# Mutational analysis of a minibinder against a Crp/Fnr family regulator

The target was a Crp/Fnr family transcriptional regulator from the Bacteroidota/Chlorobiota group.

Target sequence: MKPGESIIKEGSLSSHIAYLKTGLATIHKKGVKGTDQILKILQPGCYIGMQTVLSNKIHQYSASAIEDSTICYIDITSFKDLISRNAQFANELILYLCRDELSYFARFVNVHQKQVDGRLADTILFFSDEVKKSRSFQIPLSRNDIAALICATRESVTRSIKDLSDIGSIRVKGKSFEILNYDLLKIISEKG

Starting binder sequence: PSEADKAEIEKLKKENVAIVDKIRAKNGKDNPEIKNRAQALKYFIRKAEKGIDVLKRMKPIIKKAADNMGGPQAILDLLREALDFARQL

Computed backbone of the complex, before any changes:
Amino acid sequence: MKPGESIIKEGSLSSHIAYLKTGLATIHKKGVKGTDQILKILQPGCYIGMQTVLSNKIHQYSASAIEDSTICYIDITSFKDLISRNAQFANELILYLCRDELSYFARFVNVHQKQVDGRLADTILFFSDEVKKSRSFQIPLSRNDIAALICATRESVTRSIKDLSDIGSIRVKGKSFEILNYDLLKIISEKG
Amino acid sequence: PSEADKAEIEKLKKENVAIVDKIRAKNGKDNPEIKNRAQALKYFIRKAEKGIDVLKRMKPIIKKAADNMGGPQAILDLLREALDFARQL
């Protein structure tokens, strides 16, 4: 699956869920004004569209690949059967959902309490520490996509990138990000 | 904010940045944690568009840090306190 290709589409009827085996993806949902809000960055090991079990096979959000990705499609009936037959699998799935819910709680708080600079610093650190495990890396998102992810405008994201660069915390060229001073960026993330 | 408020903010920003720069010059070379906290504080001060009272209350805290009254840990604690005020900017 190539970057930009749809994994699932909001409102579509489907008898399958998806599993992200390799690559990166986003979950997104169209808002009342017709613009997409990015809800989460998905790493390998995530189930996608699992909420369709509750909604009579209608997908409640969209997911798209942002890098070259391998997707495994799983029949909903088979998925339900596995949950019924395998208590260890069911338990691990519950724990996964609980961790996922806590991540949304943290994000909700951050959107309401942190400024754009802090939310952008959080995103850069997330890609560095969790996704790429490097201080020099690509973020495969446009400025508009980053803005959607952190609930800001493209202009605010551009300004924040310049400001963070000017004080020597990062260096940015296109989609290439380098953390020049991790501890400084961390302080801005926590206080921003 | 009025033009008078904007002028007051810019004056207070310059004063506070100057003190933070003294902390960095005096103590930051040999202590990266001091350097980084001072640098972050400078970042938030320079971006302020409001907070006249906050900038005024921050000033004595960062002056104490500039005086190096209790050594590196005391400076770090004062910078953390100043960063807490900076949240209101």
């Amino acid at each position: 699956m190539k970057p930009g290709e749809s994994i699932i589409k909001e409102g579509s009827l489907s008898s399958h869920i998806a599993y992200l085996k390799t690559g990166l993806a986003t979950i997104h949902k169209k808002g009342v004004k017709g613009t997409d809000q990015i809800l989460k960055i998905l790493q390998p090991g995530c189930y996608i569209g699992m909420q369709t079990v509750l909604s009579n096979k209608i997908h409640q959000y969209s997911a798209s690949a942002i890098e070259d990705s391998t997707i495994c499609y799983i029949d909903i009936t088979s998925f339900k059967d596995l949950i019924s037959r395998n208590a260890q699998f069911a338990n691990e799935l519950i724990l996964y959902l609980c961790r996922d819910e806590l991540s949304y709680f943290a994000r909700f708080v951050n959107v309401h309490q942190k400024q754009v600079d802090g939310r952008l610093a959080d995103t850069i650190l997330f890609f560095s520490d969790e996704v790429k495990k490097s201080r020099s890396f690509q973020i495969p998102l446009s400025r508009n996509d980053i803005a959607a992810l952190i609930c800001a405008t493209r202009e605010s994201v551009t300004r924040s990138i310049k400001d963070l660069s000017d004080i020597g915390s990062i260096r940015v060229k296109g989609k290439s990000f380098e953390i020049l001073n991790y501890d400084l960026l961390k302080i801005i993330s926590e206080k921003g | 904010p009025s033009e008078a408020d904007k002028a007051e903010i810019e004056k207070l920003k310059k004063e506070n940045v100057a003190i933070v720069d003294k902390i960095r010059a005096k103590n930051g070379k040999d202590n990266p944690e001091i350097k980084n906290r001072a640098q972050a504080l400078k970042y938030f001060i320079r971006k302020a568009e409001k907070g006249i009272d906050v900038l005024k209350r921050m000033k004595p805290i960062i002056k104490k840090a500039a005086d190096n009254m209790g050594g590196p840990q005391a400076i770090l604690d004062l910078l953390r306190e100043a960063l807490d005020f900076a949240r209101q900017l």

All structures and binding outcomes described here were predicted, not measured by experiment.

(1) When A40M was introduced into the starting binder, the predicted verdict for binding was severe impairment. Ala40, on the binder's second helix, had rested against target Ile187, whereas the methionine variant could not be placed reliably on the target. The longer side chain may have been too large for the space between the two proteins, and alanine was retained.

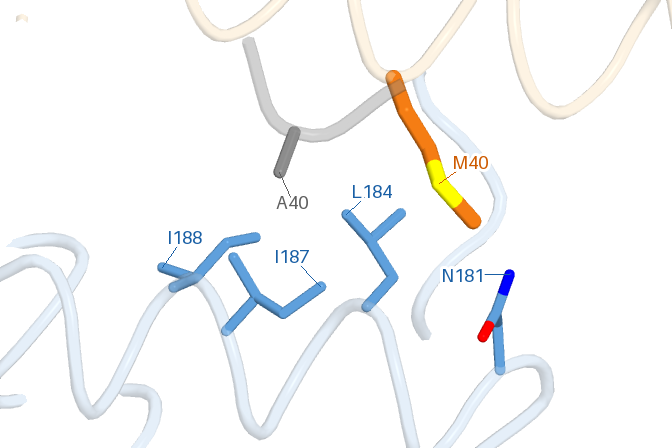
A40M near target Leu184, Ile187 and Ile188, with the old side chain in gray, the new one in orange and target residues in blue. Each close-up shows one of several predicted models, with close polar atoms joined by dashes; the text counts only contacts that most of the models share.

(2) The computed consequence of N36M was greatly weakened binding. In the parent sequence, Asn36 on the second helix formed a hydrogen bond with target Asn181 and lay against target Leu184. The variant gave no dependable bound structure, but methionine lacks the amide that made this bond, which may account for the loss. Asparagine was kept.

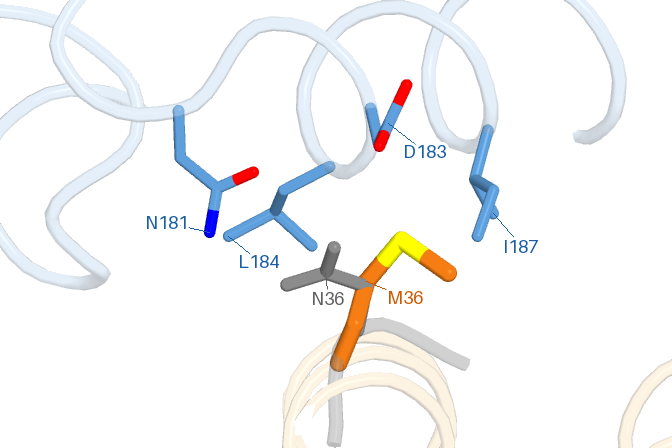
N36M beside target Asn181, Asp183, Leu184 and Ile187.

(3) It seemed from the prediction that the K47Y variant bound the target far less strongly than the parent sequence. Binder Lys47, also on the second helix, had formed salt bridges with target Asp117 and Asp163. The variant's binding geometry was uncertain, although a neutral ring would presumably leave both carboxylates without their positive partner. The mutation was discarded.

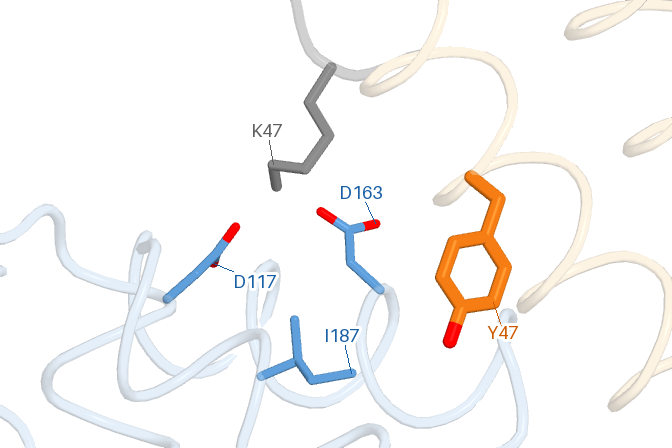
K47Y laid onto the pose of the parent sequence, with target Asp117, Asp163 and Ile187.

(4) With Y43F in place, the modelled verdict was a large improvement in binding. Tyr43, on the binder's second helix, had hydrogen-bonded to target Asp117 while packing against that residue and target Asp163, Leu164, Ile167 and Ile188. Phenylalanine gave up the bond but kept all of these packing partners. Elsewhere, binder Lys42 gained contact with target Ile167, and binder Asn36 lost contact with target Leu184. In this partly hydrophobic site, stripping water from the tyrosine hydroxyl may have cost more than its hydrogen bond returned. The variant became the parent sequence.

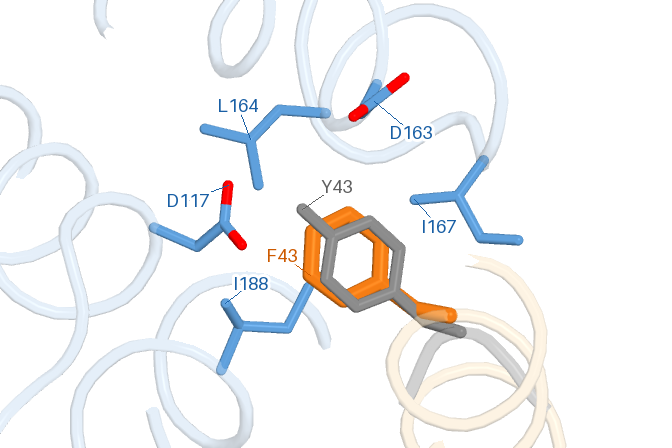
Y43F among target Asp117, Asp163, Leu164, Ile167 and Ile188.

(5) The predicted consequence of G71D was essentially preserved binding. Position 71 lay in a binder loop, where neither glycine nor aspartate made lasting contact with the target, so the added charge was probably too remote to matter. The mutation was not carried forward.

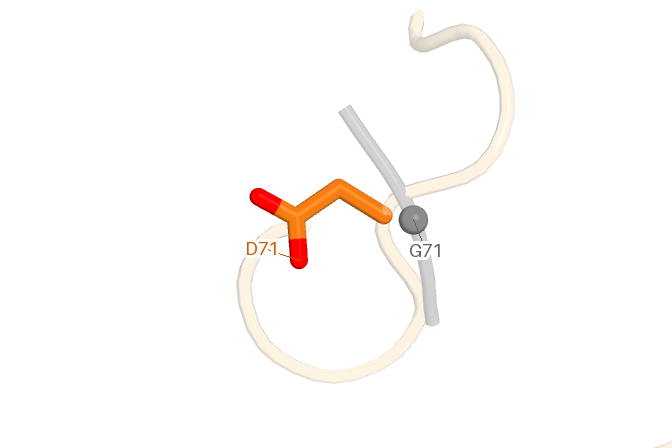
G71D, with no target residue close enough to be drawn.

(6) The K47I variant appeared, by computation, to bind much less strongly than the parent sequence. Binder Lys47 had both packed against and paired its charge with target Asp117 and Asp163. No reliable complex emerged with isoleucine, whose branched hydrocarbon was probably a poor match for this acidic patch. Lysine stayed in place.

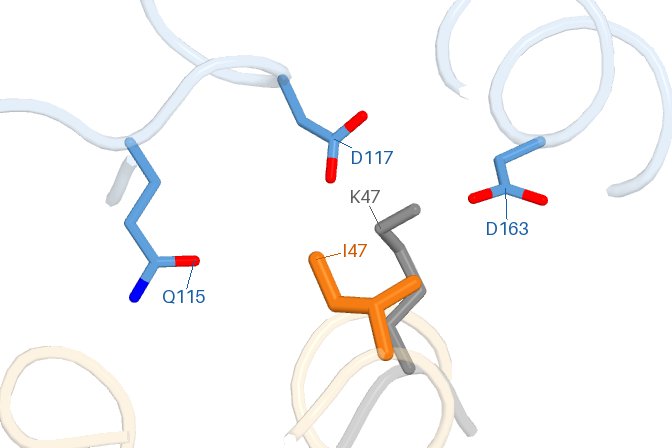
K47I near target Gln115, Asp117 and Asp163.

(7) When F43N was introduced, the prediction was a severe impairment of binding. The ring of binder Phe43 had spanned target Asp117, Asp163, Leu164, Ile167 and Ile188, while the variant had no well-defined position on the target. A small polar amide was presumably unable to replace that broad nonpolar surface, and the mutation was set aside.

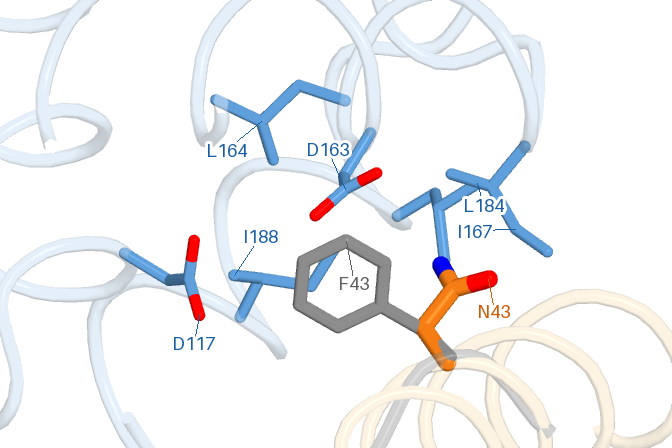
F43N laid onto the pose of the parent sequence, with target Asp117, Asp163, Leu164, Ile167, Leu184 and Ile188.

(8) The expected consequence of K47N was much weaker binding. Asparagine is polar, but it has neither the charge nor the length with which binder Lys47 bridged target Asp117 and Asp163. Although the variant's contacts could not be assigned with confidence, the result suggested that polarity alone was insufficient here. The parent sequence was unchanged.

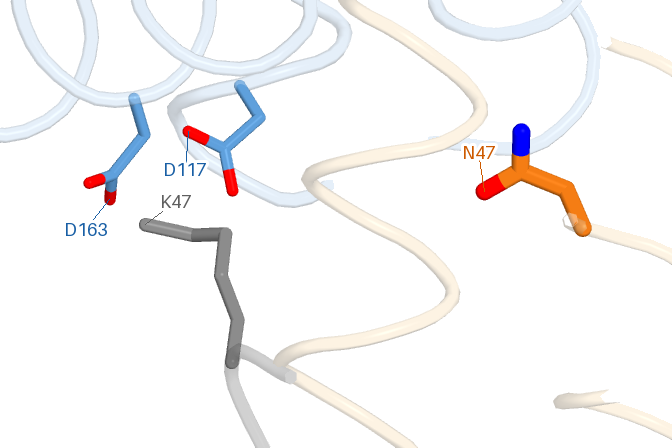
K47N superimposed on the pose of the parent sequence, beside target Asp117 and Asp163.

(9) In the model, the F44D variant seemed to bind far less strongly than the parent sequence. Phe44, on the binder's second helix, had covered target Ile188, Lys191 and Gly192. Aspartate touched only Lys191 and formed a salt bridge with it, while the bridge from binder Asp84 to the same lysine disappeared. The variant thus appeared to trade one ion pair for another at the expense of aromatic packing, and it was not kept.

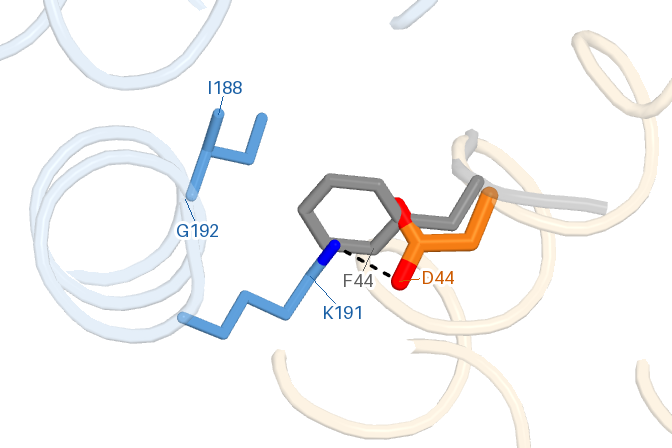
F44D with target Ile188, Lys191 and Gly192.

(10) On introduction of K47V, the computed verdict for binding was a large impairment. Valine is short and uncharged, so it could not reproduce the salt bridges from binder Lys47 to target Asp117 and Asp163. No trustworthy bound arrangement was obtained, and the missing charge again offered the simplest explanation. Lysine was retained.

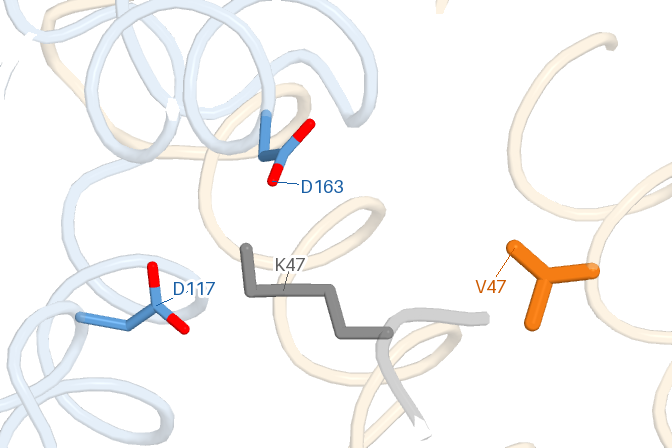
K47V overlaid on the pose of the parent sequence, with target Asp117 and Asp163.

(11) The predicted consequence of Q39V was strengthened binding. Gln39, on the binder's second helix, had hydrogen-bonded to the backbone of target Ile167 and lain against target Ile167 and Leu184. Valine lost the bond but still touched both residues. Binder Asn36 regained contact with target Leu184, and binder Leu83, on the fourth helix, came against target Ile187 and Lys191. Packing was lost between binder Lys42 and target Ile167, and between binder Lys47 and target Asp163, although the salt bridges persisted. A compact nonpolar side chain plausibly suited its aliphatic neighbours better than a flexible amide did. Q39V joined Y43F in the parent sequence.

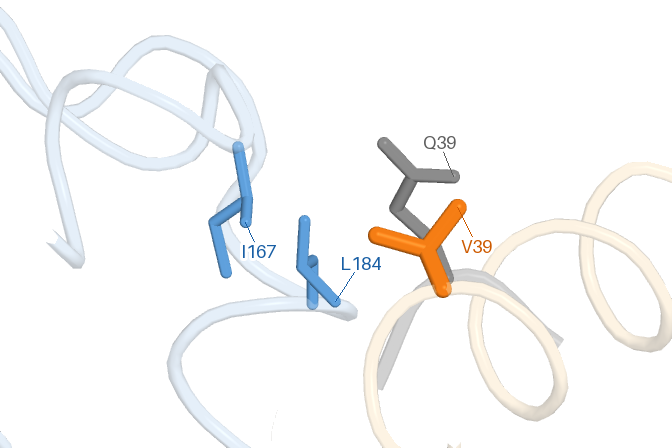
Q39V beside target Ile167 and Leu184.

(12) It appeared from the calculation that the F43I variant bound much less strongly than the new parent sequence. Isoleucine kept the contacts of binder Phe43 with target Asp163 and Ile167 but lost those with Asp117, Leu164 and Ile188, while binder Lys47 resumed packing against target Asp163. Hydrophobic character seemed insufficient without the reach and flat face of the ring, and phenylalanine was retained.

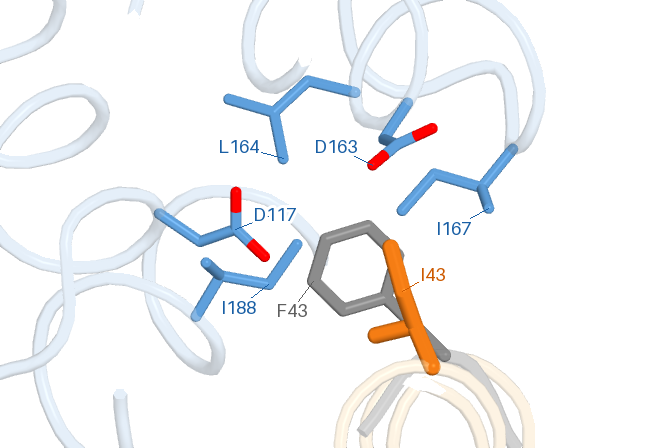
F43I among target Asp117, Asp163, Leu164, Ile167 and Ile188.

(13) When K47N was introduced into the parent sequence that now carried Val39, the modelled verdict was severely impaired binding. Binder Asn47 only grazed target Asp117 and Asp163, where lysine had formed salt bridges with both. This supported the inference that the site required a long, positively charged side chain. The mutation was rejected.

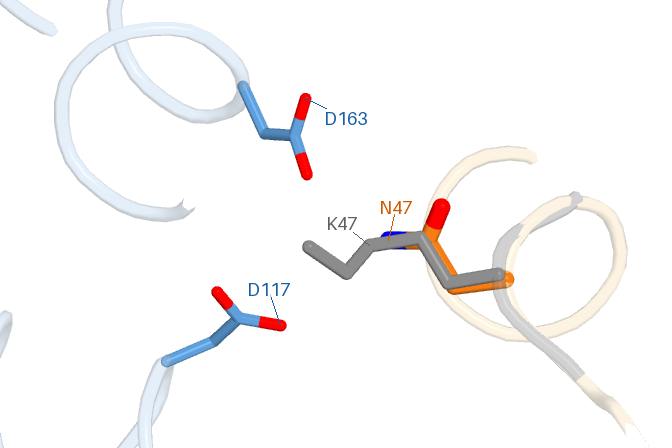
K47N with target Asp117 and Asp163.

(14) The computed consequence of A40L was greatly weakened binding. Binder Ala40 had touched only target Ile187, whereas leucine also reached Leu184 and Ile188. The surrounding contacts changed as well: binder Val39 lost target Leu184, binder Leu83 lost target Ile187, binder Phe44 exchanged target Gly192 for Ile187, and binder Lys47 gained packing against target Asp163. The larger side chain seemed to make its extra contacts by disturbing the fit of its neighbours, and it was not adopted.

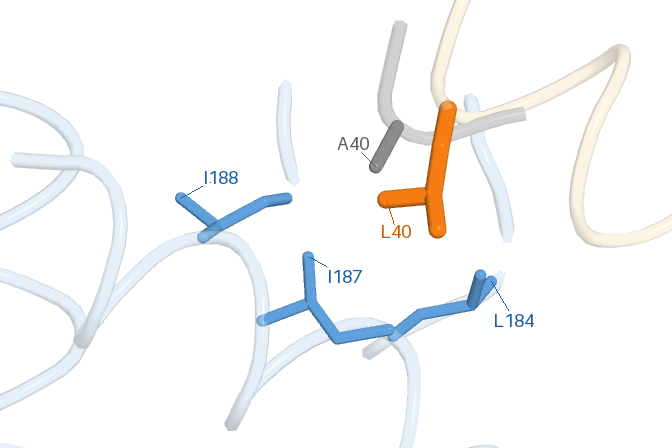
A40L beside target Leu184, Ile187 and Ile188.

(15) The A40Y variant seemed, as modelled, to bind far less strongly than the parent sequence. Binder Ala40 had fitted against target Ile187, but with tyrosine the complex could not be reliably defined. Together with the methionine and leucine results, this pointed to a tight limit on size at position 40, which remained alanine.

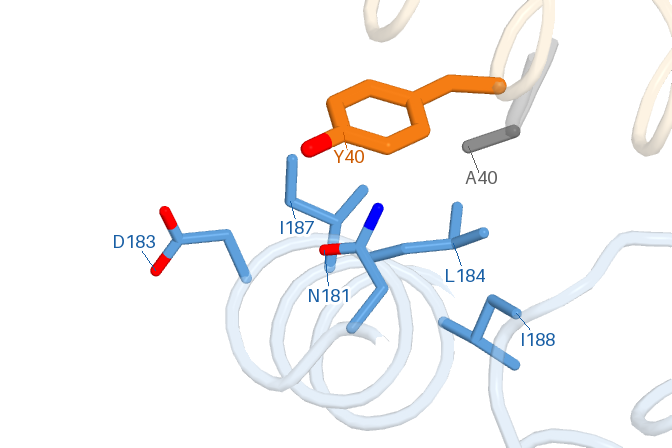
A40Y near target Asn181, Asp183, Leu184, Ile187 and Ile188.

(16) With G71D added to the parent sequence containing Val39, the predicted verdict for binding was no appreciable change. As before, this binder loop position had no persistent contact with the target as either glycine or aspartate, consistent with its lying outside the interface. Glycine was kept.

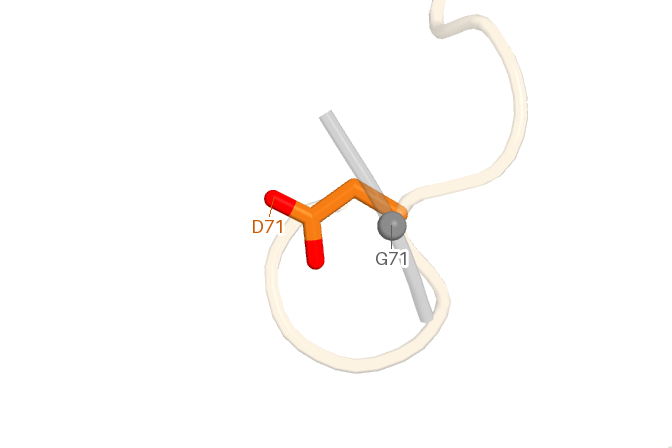
G71D in the binder, with no target residue near enough to appear.

(17) The expected consequence of F43N in the Val39 background was much weaker binding. Binder Asn43 hydrogen-bonded to target Asp117 but, of the ring's packing contacts, kept only that with target Ile167. Binder Lys47 also gained packing against target Asp163. As with tyrosine, a hydrogen bond to Asp117 appeared less valuable than filling the site with a wholly nonpolar ring, and the mutation was discarded.

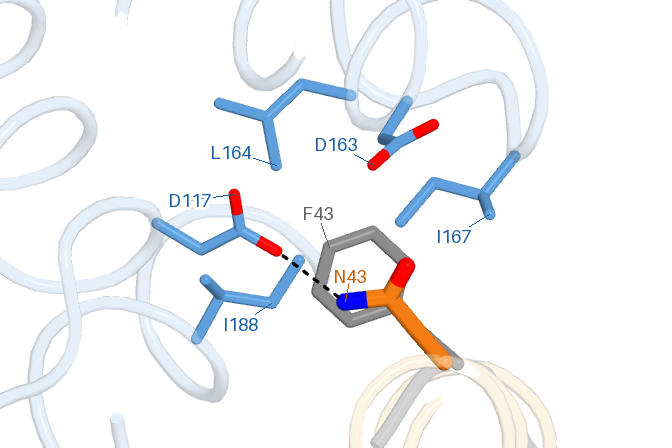
F43N among target Asp117, Asp163, Leu164, Ile167 and Ile188.

(18) It seemed from the prediction that the N36Y variant bound far less strongly than the parent sequence. Tyrosine lay against target Asn181 and Asp183, but lost both the hydrogen bond to Asn181 and the contact with target Leu184 that binder Asn36 had made. As methionine had also fared poorly, the position appeared to favor a compact hydrogen-bonding side chain over added bulk. Asparagine was retained.

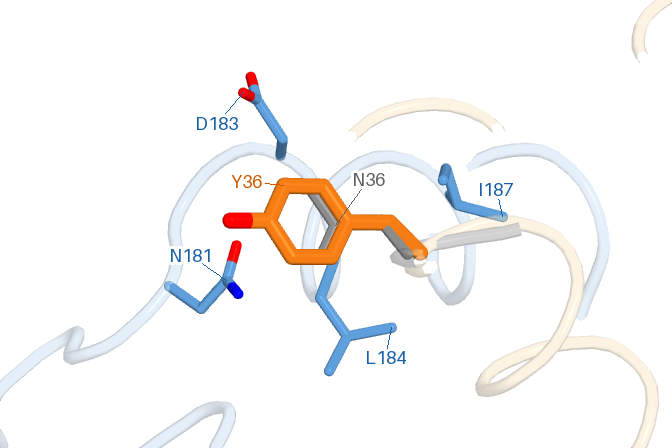
N36Y beside target Asn181, Asp183, Leu184 and Ile187.

The best design overall carried Q39V and Y43F. It was predicted to bind far more strongly than the starting binder, through a confidently modelled interface.

Final binder sequence: PSEADKAEIEKLKKENVAIVDKIRAKNGKDNPEIKNRAVALKFFIRKAEKGIDVLKRMKPIIKKAADNMGGPQAILDLLREALDFARQL

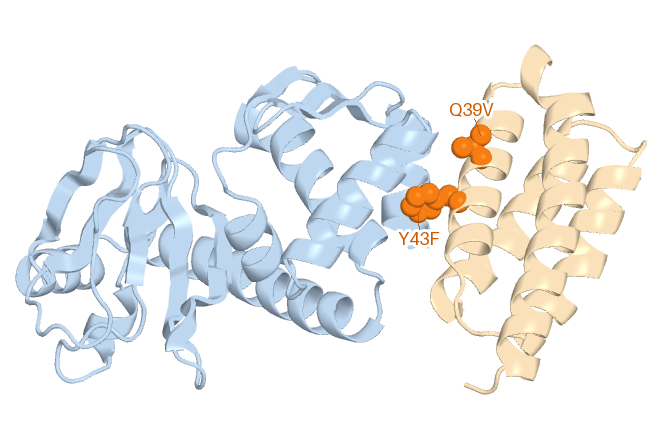
The whole final complex, with the target in pale blue, the binder in pale orange and the side chains that differ from the start as orange spheres.

Taken together, the predictions favored an interface carried by the binder's second helix, with a nonpolar centre and a polar anchor at each end. In the centre, they favored phenylalanine at position 43 against target Leu164, Ile167 and Ile188, and another at position 44 over target Ile188, Lys191 and Gly192. A compact valine suited position 39 beside target Ile167 and Leu184, and a small alanine suited position 40 against target Ile187. The anchors were binder Asn36, hydrogen-bonded to target Asn181, and binder Lys47, paired with target Asp117 and Asp163. On the binder's fourth helix, Leu83, Asp84 and Arg87 added packing, a salt bridge and backbone hydrogen bonds around target Lys191, although no mutation tested their importance.

The predictions disfavored bulky side chains at binder positions 36 and 40, a hydroxyl or a smaller side chain at 43, an acid in place of the ring at 44, and loss of the positive charge at 47. Additional contacts or hydrogen bonds did not in themselves improve predicted binding, which was strongest when closely fitted nonpolar side chains filled the centre and both polar anchors remained intact.